# Substitutions in a nanobody against a HigA-family antidote protein

The target is the addiction module antidote protein of the HigA family from Desulfobulbales.

Target sequence: MGAMHNPPHPGEIIKEDVLEAEGISVTEASRQLGVSRVTLSRLLNGKSGISVDMALRLSQWLGTTPELWLRMQDSCDLWQAGKTKRPKVKPLQSRETTSSPS

Starting nanobody (VHH), numbered sequentially along the chain: QVQLQESGGGLVQPGGSLRLSCAASGRTFGSFMMSWFRQAPGKEREFVAVAFKFTGIIFYADSVQGRFTVSRDDAKNTVYLQMNSLKPEDTAVYYCAINLLGRGGRIHRYWGQGTQVTVSA

In silico complex, binder last:
């Protein structure tokens, strides 16, 4: 099983594997997706994540499933969140089954 | 012009393995993504896996996660689908597909002709 080491932001995949690889401008991509150029630019630069609405638009545009984009977003978020220190959390303790209190 | 040719299908018993190949010619794996799909009789074509070239990301459908593995050989313009622990429900025609920028600036999906995989006791 491959480790999820430093997964790219979904916006980076769209920028590199779609726009740059095919020579599509941000302006033209935003027009075809039906979103503002600012909205798309923020996604491509990692300033925003993939919304459900954007995942649906991308799936129609690229012929993927919308779940693909949302899973990429989750993978990226988990990796990035792992870099941040947080308090330790103890596992939920199960109540042991005991004889009737009486 | 892009042509895709799948190969490696066949008849196999449950629990067995097969390795499919998809060879591309013309404007090739310079495209941004390569996908595997499958279609069982009487069902819609369903997503199996996708591999992105530049980021190197590979995603799998839940139904095949852990059993199927995609690899790419960009020097040979070929992608592989290693299918292990095959089940009767994996029986389908398997297609590779690639997305390319087409006429009018729109992204088009191009399909191979498919290869039959049959898993039966």
């Amino acid at each position: 099983m491959g480790a999820m080491h430093n997964p790219p932001h979904p916006g980076e995949i769209i920028k590199e594997d779609v726009l740059e690889a095919e020579g599509i401008s941000v302006t033209e991509a935003s027009r075809q997706l039906g979103v503002s150029r600012v909205t798309l630019s923020r996604l491509l630069n990692g300033k925003s994540g993939i919304s459900v609405d954007m995942a649906l638009r991308l799936s129609q545009w690229l012929g993927t499933t919308p779940e693909l984009w949302l899973r990429m977003q989750d993978s990226c978020d988990l990796w990035q969140a792992g870099k941040t220190k947080r308090p330790k959390v103890k596992p939920l303790q199960s109540r042991e089954t005991t004889s009737s209190p009486s | 012009q892009v042509q895709l040719q799948e190969s490696g299908g066949g008849l196999v018993q449950p629990g067995g393995s097969l390795r499919l190949s998809c060879a591309a010619s013309g404007r090739t794996f310079g495209s941004f993504m390569m996908s595997w799909f499958r279609q069982a009789p009487g069902k819609e074509r369903e997503f199996v896996a996708v591999a992105f070239k530049f980021t190197g990301i590979i995603f799998y459908a839940d139904s095949v996660q852990g059993r199927f593995t995609v690899s790419r050989d960009d020097a040979k313009n070929t992608v592989y689908l290693q299918m292990n622990s095959l089940k009767p429900e994996d029986t389908a025609v398997y297609y590779c597909a690639i997305n390319l920028l087409g006429r009018g600036g729109r992204i088009h999906r191009y399909w191979g002709q498919g290869t039959q995989v049959t898993v039966s006791a």

Every structure and binding effect described here is computed from structural models; none has been measured at the bench.

## 1. S31W

The first variant carries S31W, in CDR1 of the nanobody, and its predicted binding is reduced. Ser31 is a small, polar residue at the margin of the interface, only just reaching Glu22 on a target helix. The model finds no reliable placement for the tryptophan that replaces it. A plausible reason is size: a large aromatic side chain may be hard to accommodate where a small one made so little contact. Ser31 stays in the parent sequence.

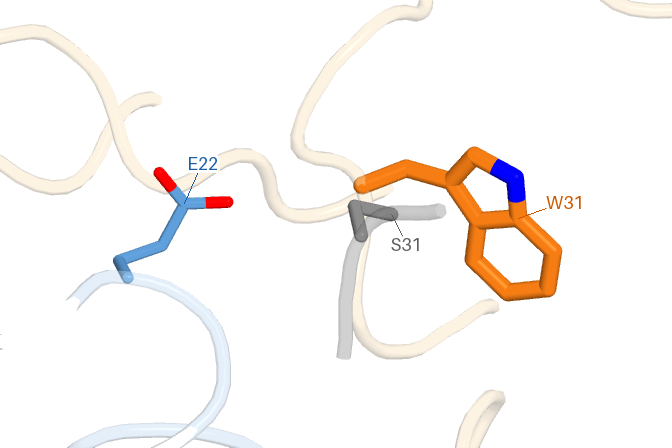
S31W beside target residue Glu22, with the old side chain in gray, the new one in orange and the target in blue. The close-ups each come from a single predicted structure, whose polar contacts are dashed; the text counts only contacts that most of the models share.

## 2. I57T and L101I

Here I57T in CDR2 is combined with L101I in CDR3, and predicted binding is essentially unchanged. Ile57 lies against the target's Pro8 and Ile13, and Thr57 keeps both contacts despite being more polar. At the other site, Leu101 packs against the target's Glu22 and Ile24 and makes a backbone hydrogen bond to Glu22. Ile101 retains the packing but not that bond. The preserved packing probably explains why so little changes. Neither substitution is carried forward.

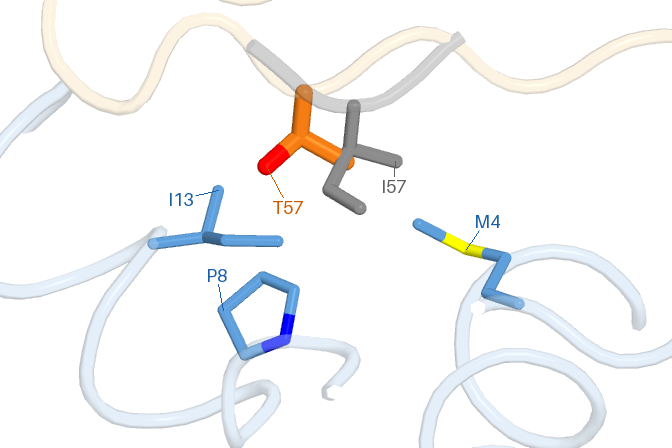
I57T near target residues Met4, Pro8 and Ile13.

## 3. F54H and I107V

This variant joins F54H in CDR2 to I107V in CDR3, and the predicted effect is strongly positive. His54 keeps all the contacts of Phe54: a backbone hydrogen bond to the target's Asp17, and packing on Asp17 and Ala21. What it adds is polarity, which may suit the acidic surroundings of Asp17 better than a purely hydrophobic ring. Position 107 changes partners, from the target's Ile24 and Trp61 to Leu62. Elsewhere, the binder's Phe52 now packs on Trp69, and its Asn99 also bonds to the backbone of Gly63. The pair alone cannot show how much each substitution contributes. Both enter the parent sequence.

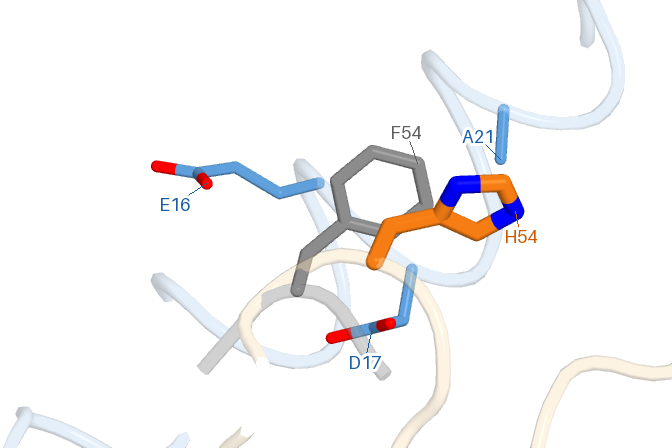
F54H near target residues Glu16, Asp17 and Ala21.

## 4. I57P

With I57P, a single substitution in CDR2, predicted binding is much weaker. Ile57 rests on the target's Pro8 and Ile13; Pro57 keeps Ile13 but exchanges Pro8 for Met4. The larger loss is next door, where the binder's Thr55 gives up its side-chain hydrogen bond to Asp17 and its packing on Glu16 and Asp17. Proline's rigid ring may well disturb this stretch of CDR2. New contacts made by Phe47, Gly105 and Arg109 of the nanobody do not make up for it in the prediction. The parent sequence keeps Ile57.

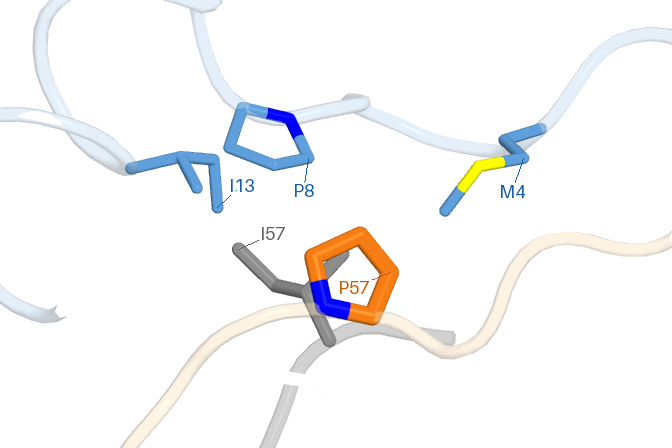
I57P near target residues Met4, Pro8 and Ile13.

## 5. T55E and L101F

T55E in CDR2 and L101F in CDR3 are tested together, and predicted binding is greatly reduced. Thr55 packs on the target's Glu16 and Asp17 and hydrogen-bonds to Asp17 through both its backbone and its side chain. Leu101 packs on Glu22. Neither new side chain is placed reliably. Glutamate is larger than threonine and brings a negative charge towards two acidic residues, a likely source of trouble, though the share due to Phe101 remains unknown. Thr55 and Leu101 are both retained.

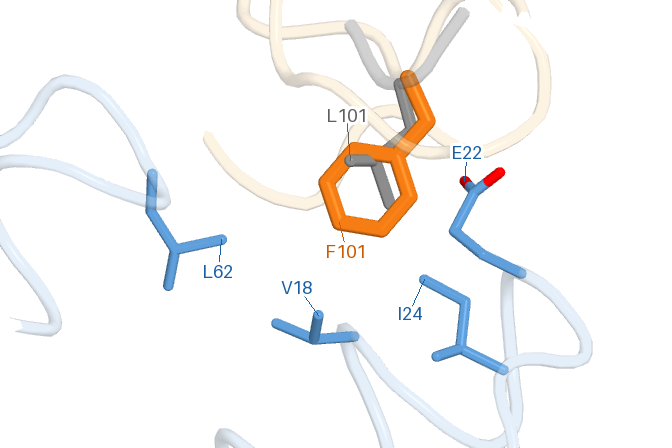
L101F near target residues Val18, Glu22, Ile24 and Leu62.

## 6. L101I

L101I returns, this time alone and in a parent sequence that contains His54 and Val107, and predicted binding is improved. Leu101 packs on the target's Glu22, and so does Ile101. The two side chains are equally hydrophobic in character and equal in size, differing only in where they branch, and the listed contacts do not explain the gain. Ile101 joins the parent sequence.

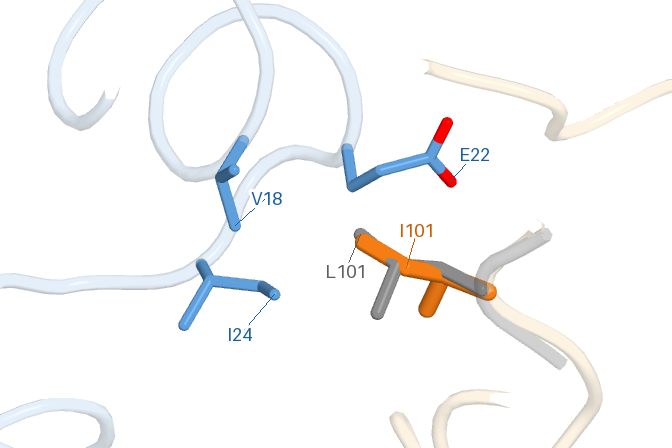
L101I near target residues Val18, Glu22 and Ile24.

## 7. G30F and K53R

For G30F in CDR1 with K53R in CDR2, the predicted effect is negative. Gly30 lies at the fringe of the interface, close to the target's Glu22, and Phe30 finds no lasting contact there. Lys53 makes a backbone hydrogen bond to Asp17 that Arg53 preserves, along with the positive charge. The bulky, hydrophobic Phe30 may therefore be the greater burden, but the pair does not separate the two. Gly30 and Lys53 remain.

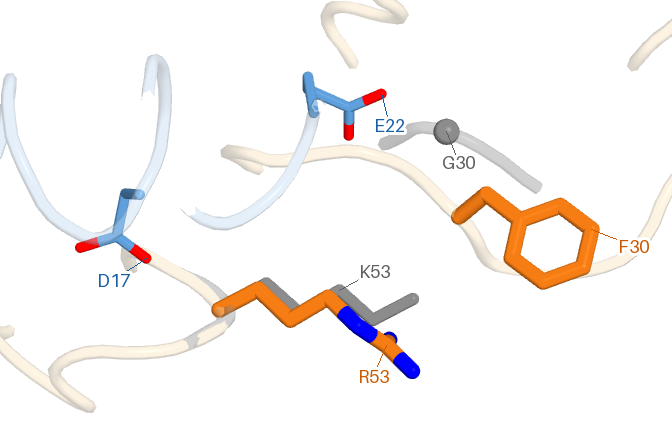
K53R and G30F near target residues Asp17 and Glu22.

## 8. F32L and F52L

Two phenylalanines become leucine in this variant, F32L in CDR1 and F52L in CDR2, and predicted binding is far weaker. Phe32 packs on the target's Val18 and Leu62, while Phe52 sits among Ile13, Trp69 and Met72. Neither leucine has a dependable modelled position. Leucine is still hydrophobic, so the loss may reflect the missing aromatic rings, at one site or both. The parent sequence is unaltered.

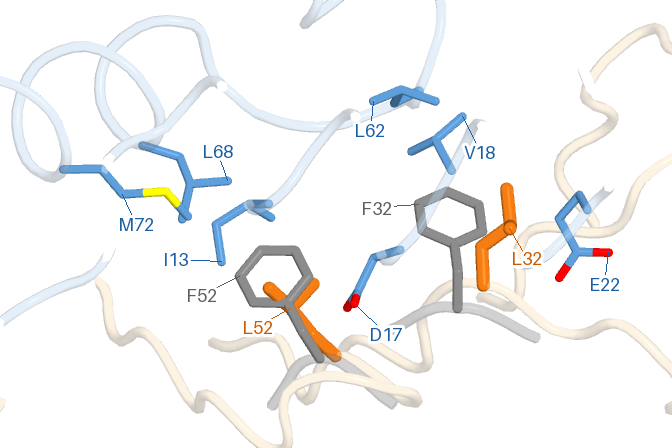
F52L and F32L near target residues Ile13, Asp17, Val18, Glu22, Leu62, Leu68 and Met72.

## 9. F29S and G104D

F29S in CDR1 accompanies G104D in CDR3, and the variant is predicted to bind better. Neither Phe29 nor Gly104 has a stable contact with the target, and the same holds for Ser29 and Asp104. Both changes introduce polar side chains, one of them charged, but the contacts give no reason for the improvement, nor do they say which substitution matters. The two are carried forward together.

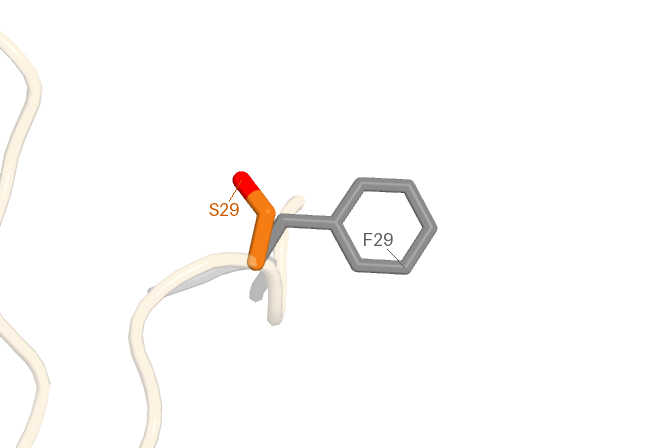
F29S, with no target residue close enough to be drawn.

## 10. V107I

V107I puts back the isoleucine of the starting nanobody at this CDR3 position, and predicted binding drops sharply. Val107 and Ile107 both pack on the target's Leu62, so the contact itself survives. Isoleucine is slightly larger, and the site may have no room for the extra bulk in this parent sequence. Because the substitution is made alone, it also suggests that valine matters to the gain first seen alongside F54H. Val107 is kept.

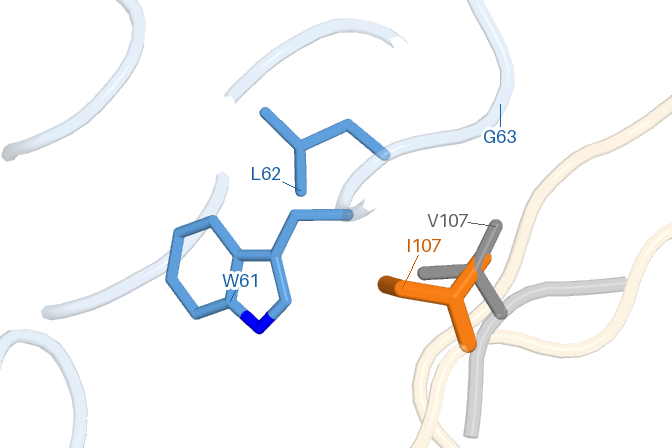
V107I near target residues Trp61, Leu62 and Gly63.

## 11. I57V and N99Q

I57V in CDR2 and N99Q in CDR3 leave predicted binding about the same. Val57 holds on to the target's Pro8 and Ile13, as a slightly smaller hydrophobic side chain might be expected to. The side chain of Asn99 hydrogen-bonds to the backbone of Leu62 and Gly63; the longer Gln99 keeps only the bond to Gly63. Losing that one bond carries no visible penalty in this pairing. The parent sequence continues with Ile57 and Asn99.

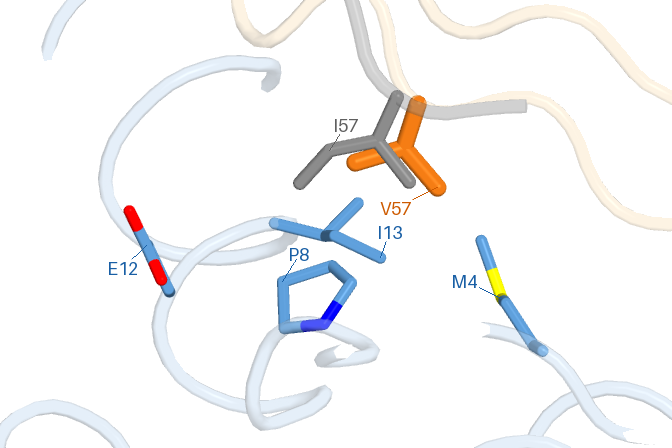
I57V near target residues Met4, Pro8, Glu12 and Ile13.

## 12. G30S and F52R

When G30S in CDR1 is paired with F52R in CDR2, predicted binding is much reduced. Gly30 makes only marginal contact with the target's Glu22, whereas Phe52 packs on Ile13, Trp69 and Met72. The model places neither replacement with confidence. Exchanging an aromatic ring for a charged chain in such hydrophobic company is the likelier cause, although Ser30 is not tested separately. Both original residues stay.

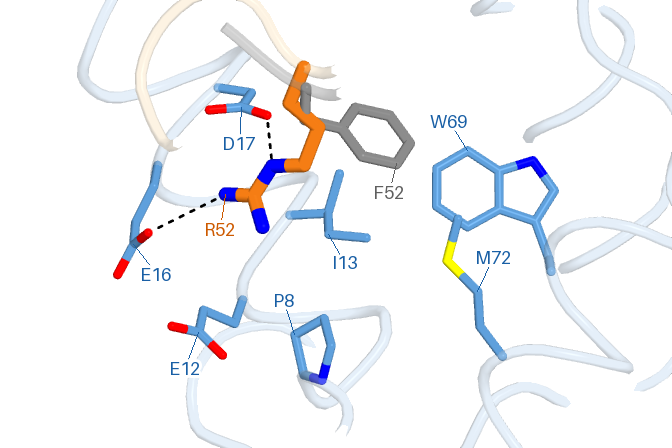
F52R near target residues Pro8, Glu12, Ile13, Glu16, Asp17, Trp69 and Met72.

## 13. M33T and F52K

M33T in CDR1 and F52K in CDR2 make up this variant, whose predicted binding is again far weaker. Met33 packs on the target's Thr64, in a loop, and Phe52 occupies its place against Ile13, Trp69 and Met72. No trustworthy position emerges for Thr33 or Lys52. As with arginine, lysine's charge seems poorly matched to these hydrophobic neighbors, but the smaller, more polar Thr33 could contribute too. Neither change is adopted.

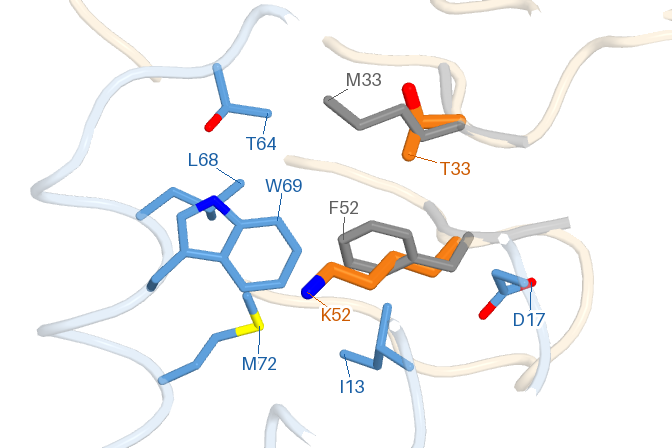
F52K and M33T, laid onto the earlier design's pose, near target residues Ile13, Asp17, Thr64, Leu68, Trp69 and Met72.

## 14. K53P and T55E

K53P and T55E fall close together in CDR2, and their combined predicted effect is strongly negative. Pro53 packs on the target's Asp17 but loses the backbone hydrogen bond that Lys53 makes to it. Glu55 has no stable target contact, in place of Thr55's packing and hydrogen bonds. The whole modelled pose shifts: the binder's His54 leaves Ala21 for Ile13 and Glu16, and Phe59 moves off Arg71. Glutamate's size and its charge beside Glu16 and Asp17 may again be unfavorable, with Pro53 as a possible accomplice. Lys53 and Thr55 are retained.

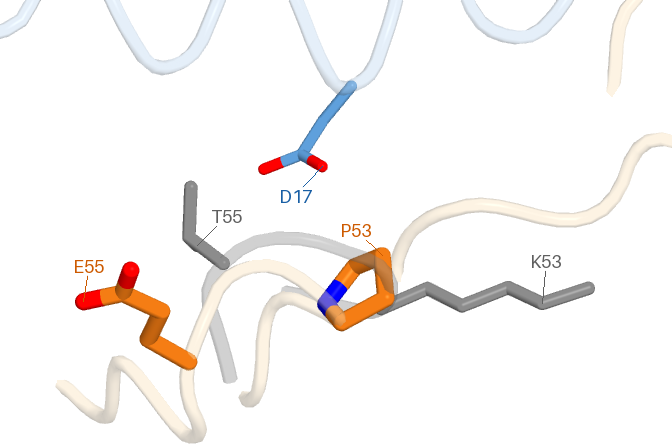
T55E and K53P near target residue Asp17, with the old binder laid onto the new pose.

## 15. T55R and F59M

T55R and F59M, both in CDR2, give a variant with much weaker predicted binding. Arg55 abandons Glu16 and Asp17 and instead hydrogen-bonds to the backbone of the target's Asn6. Met59 keeps Phe59's packing on Arg71 and Met72 and adds Leu68, so lost contact at that position is not the explanation. Position 55 may simply be too confined for a long side chain, even one whose positive charge should suit acidic neighbors. The parent sequence is unchanged.

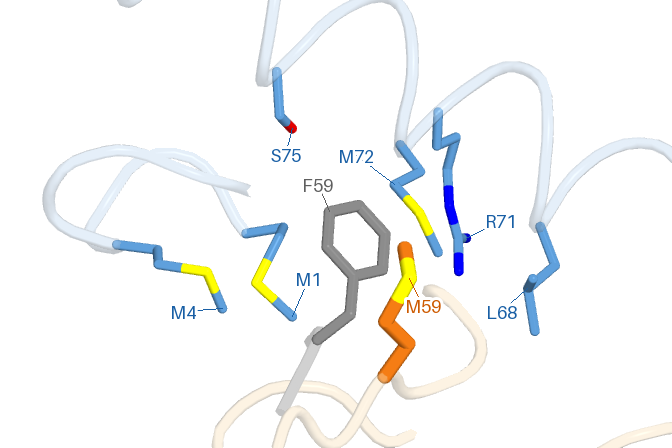
F59M near target residues Met1, Met4, Leu68, Arg71, Met72 and Ser75.

## 16. F52I and F59I

F52I and F59I replace two CDR2 phenylalanines with isoleucine, and predicted binding falls steeply. Phe52 packs on the target's Ile13, Trp69 and Met72, and Phe59 on Arg71 and Met72. Neither isoleucine is confidently placed. Hydrophobic character alone is apparently not enough, which hints at a need for the aromatic rings, though the two sites are not separated. Both phenylalanines stay.

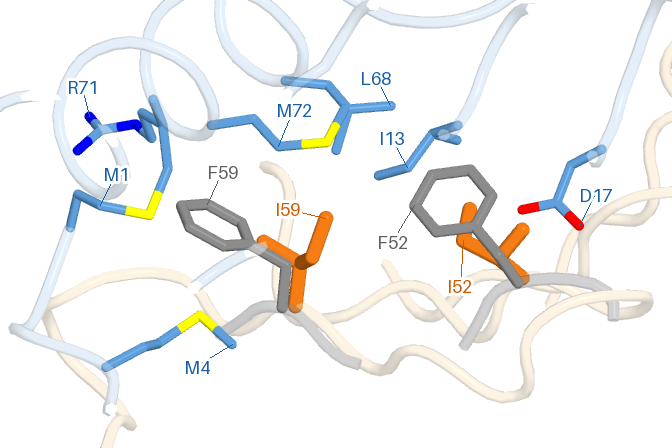
F59I and F52I near target residues Met1, Met4, Ile13, Asp17, Leu68, Arg71 and Met72.

## The best design and what this target wants

The best design is the parent sequence left after the last variant. It carries F29S, F54H, L101I, G104D and I107V, and its predicted binding is far stronger than that of the starting nanobody.

Final sequence: QVQLQESGGGLVQPGGSLRLSCAASGRTSGSFMMSWFRQAPGKEREFVAVAFKHTGIIFYADSVQGRFTVSRDDAKNTVYLQMNSLKPEDTAVYYCAINLIGRDGRVHRYWGQGTQVTVSA

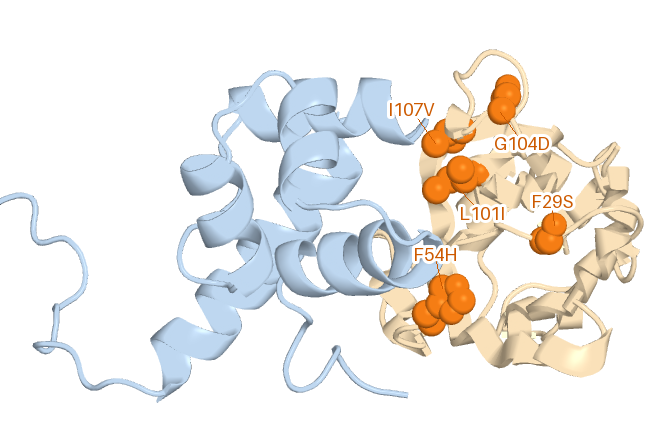
The whole final complex, with the target in pale blue, the binder in pale orange and the side chains that differ from the start as orange spheres.

The predictions favor a binder whose CDR2 carries much of the interface. At position 52 they favor phenylalanine against the target's Ile13, Trp69 and Met72: leucine, isoleucine, arginine and lysine all accompany large losses, though always with a second substitution. Phenylalanine also looks preferable at 59 and 32, on thinner evidence.

Position 55 calls for a compact, polar threonine beside Glu16 and Asp17. Glutamate and arginine both coincide with steep losses, again only in pairs. Next to it, histidine at 54 is compatible with the strongest gain, but its own share is unproven. Lysine at 53 keeps a backbone hydrogen bond to Asp17, and proline there is best avoided.

Position 57 is more forgiving: isoleucine, valine and threonine all keep contact with Pro8 and Ile13, while proline alone is strongly unfavorable.

In CDR3, small differences in shape count. Valine is clearly favored over isoleucine at 107, against Leu62, and isoleucine over leucine at 101, beside Glu22. Asparagine or glutamine at 99 can bond to the target's backbone around Gly63. At the CDR1 margin near Glu22, the predictions give no support for large aromatic residues at 30 or 31. Finally, the gain from F29S with G104D is a reminder that residues away from the target can matter for reasons the contacts do not reveal.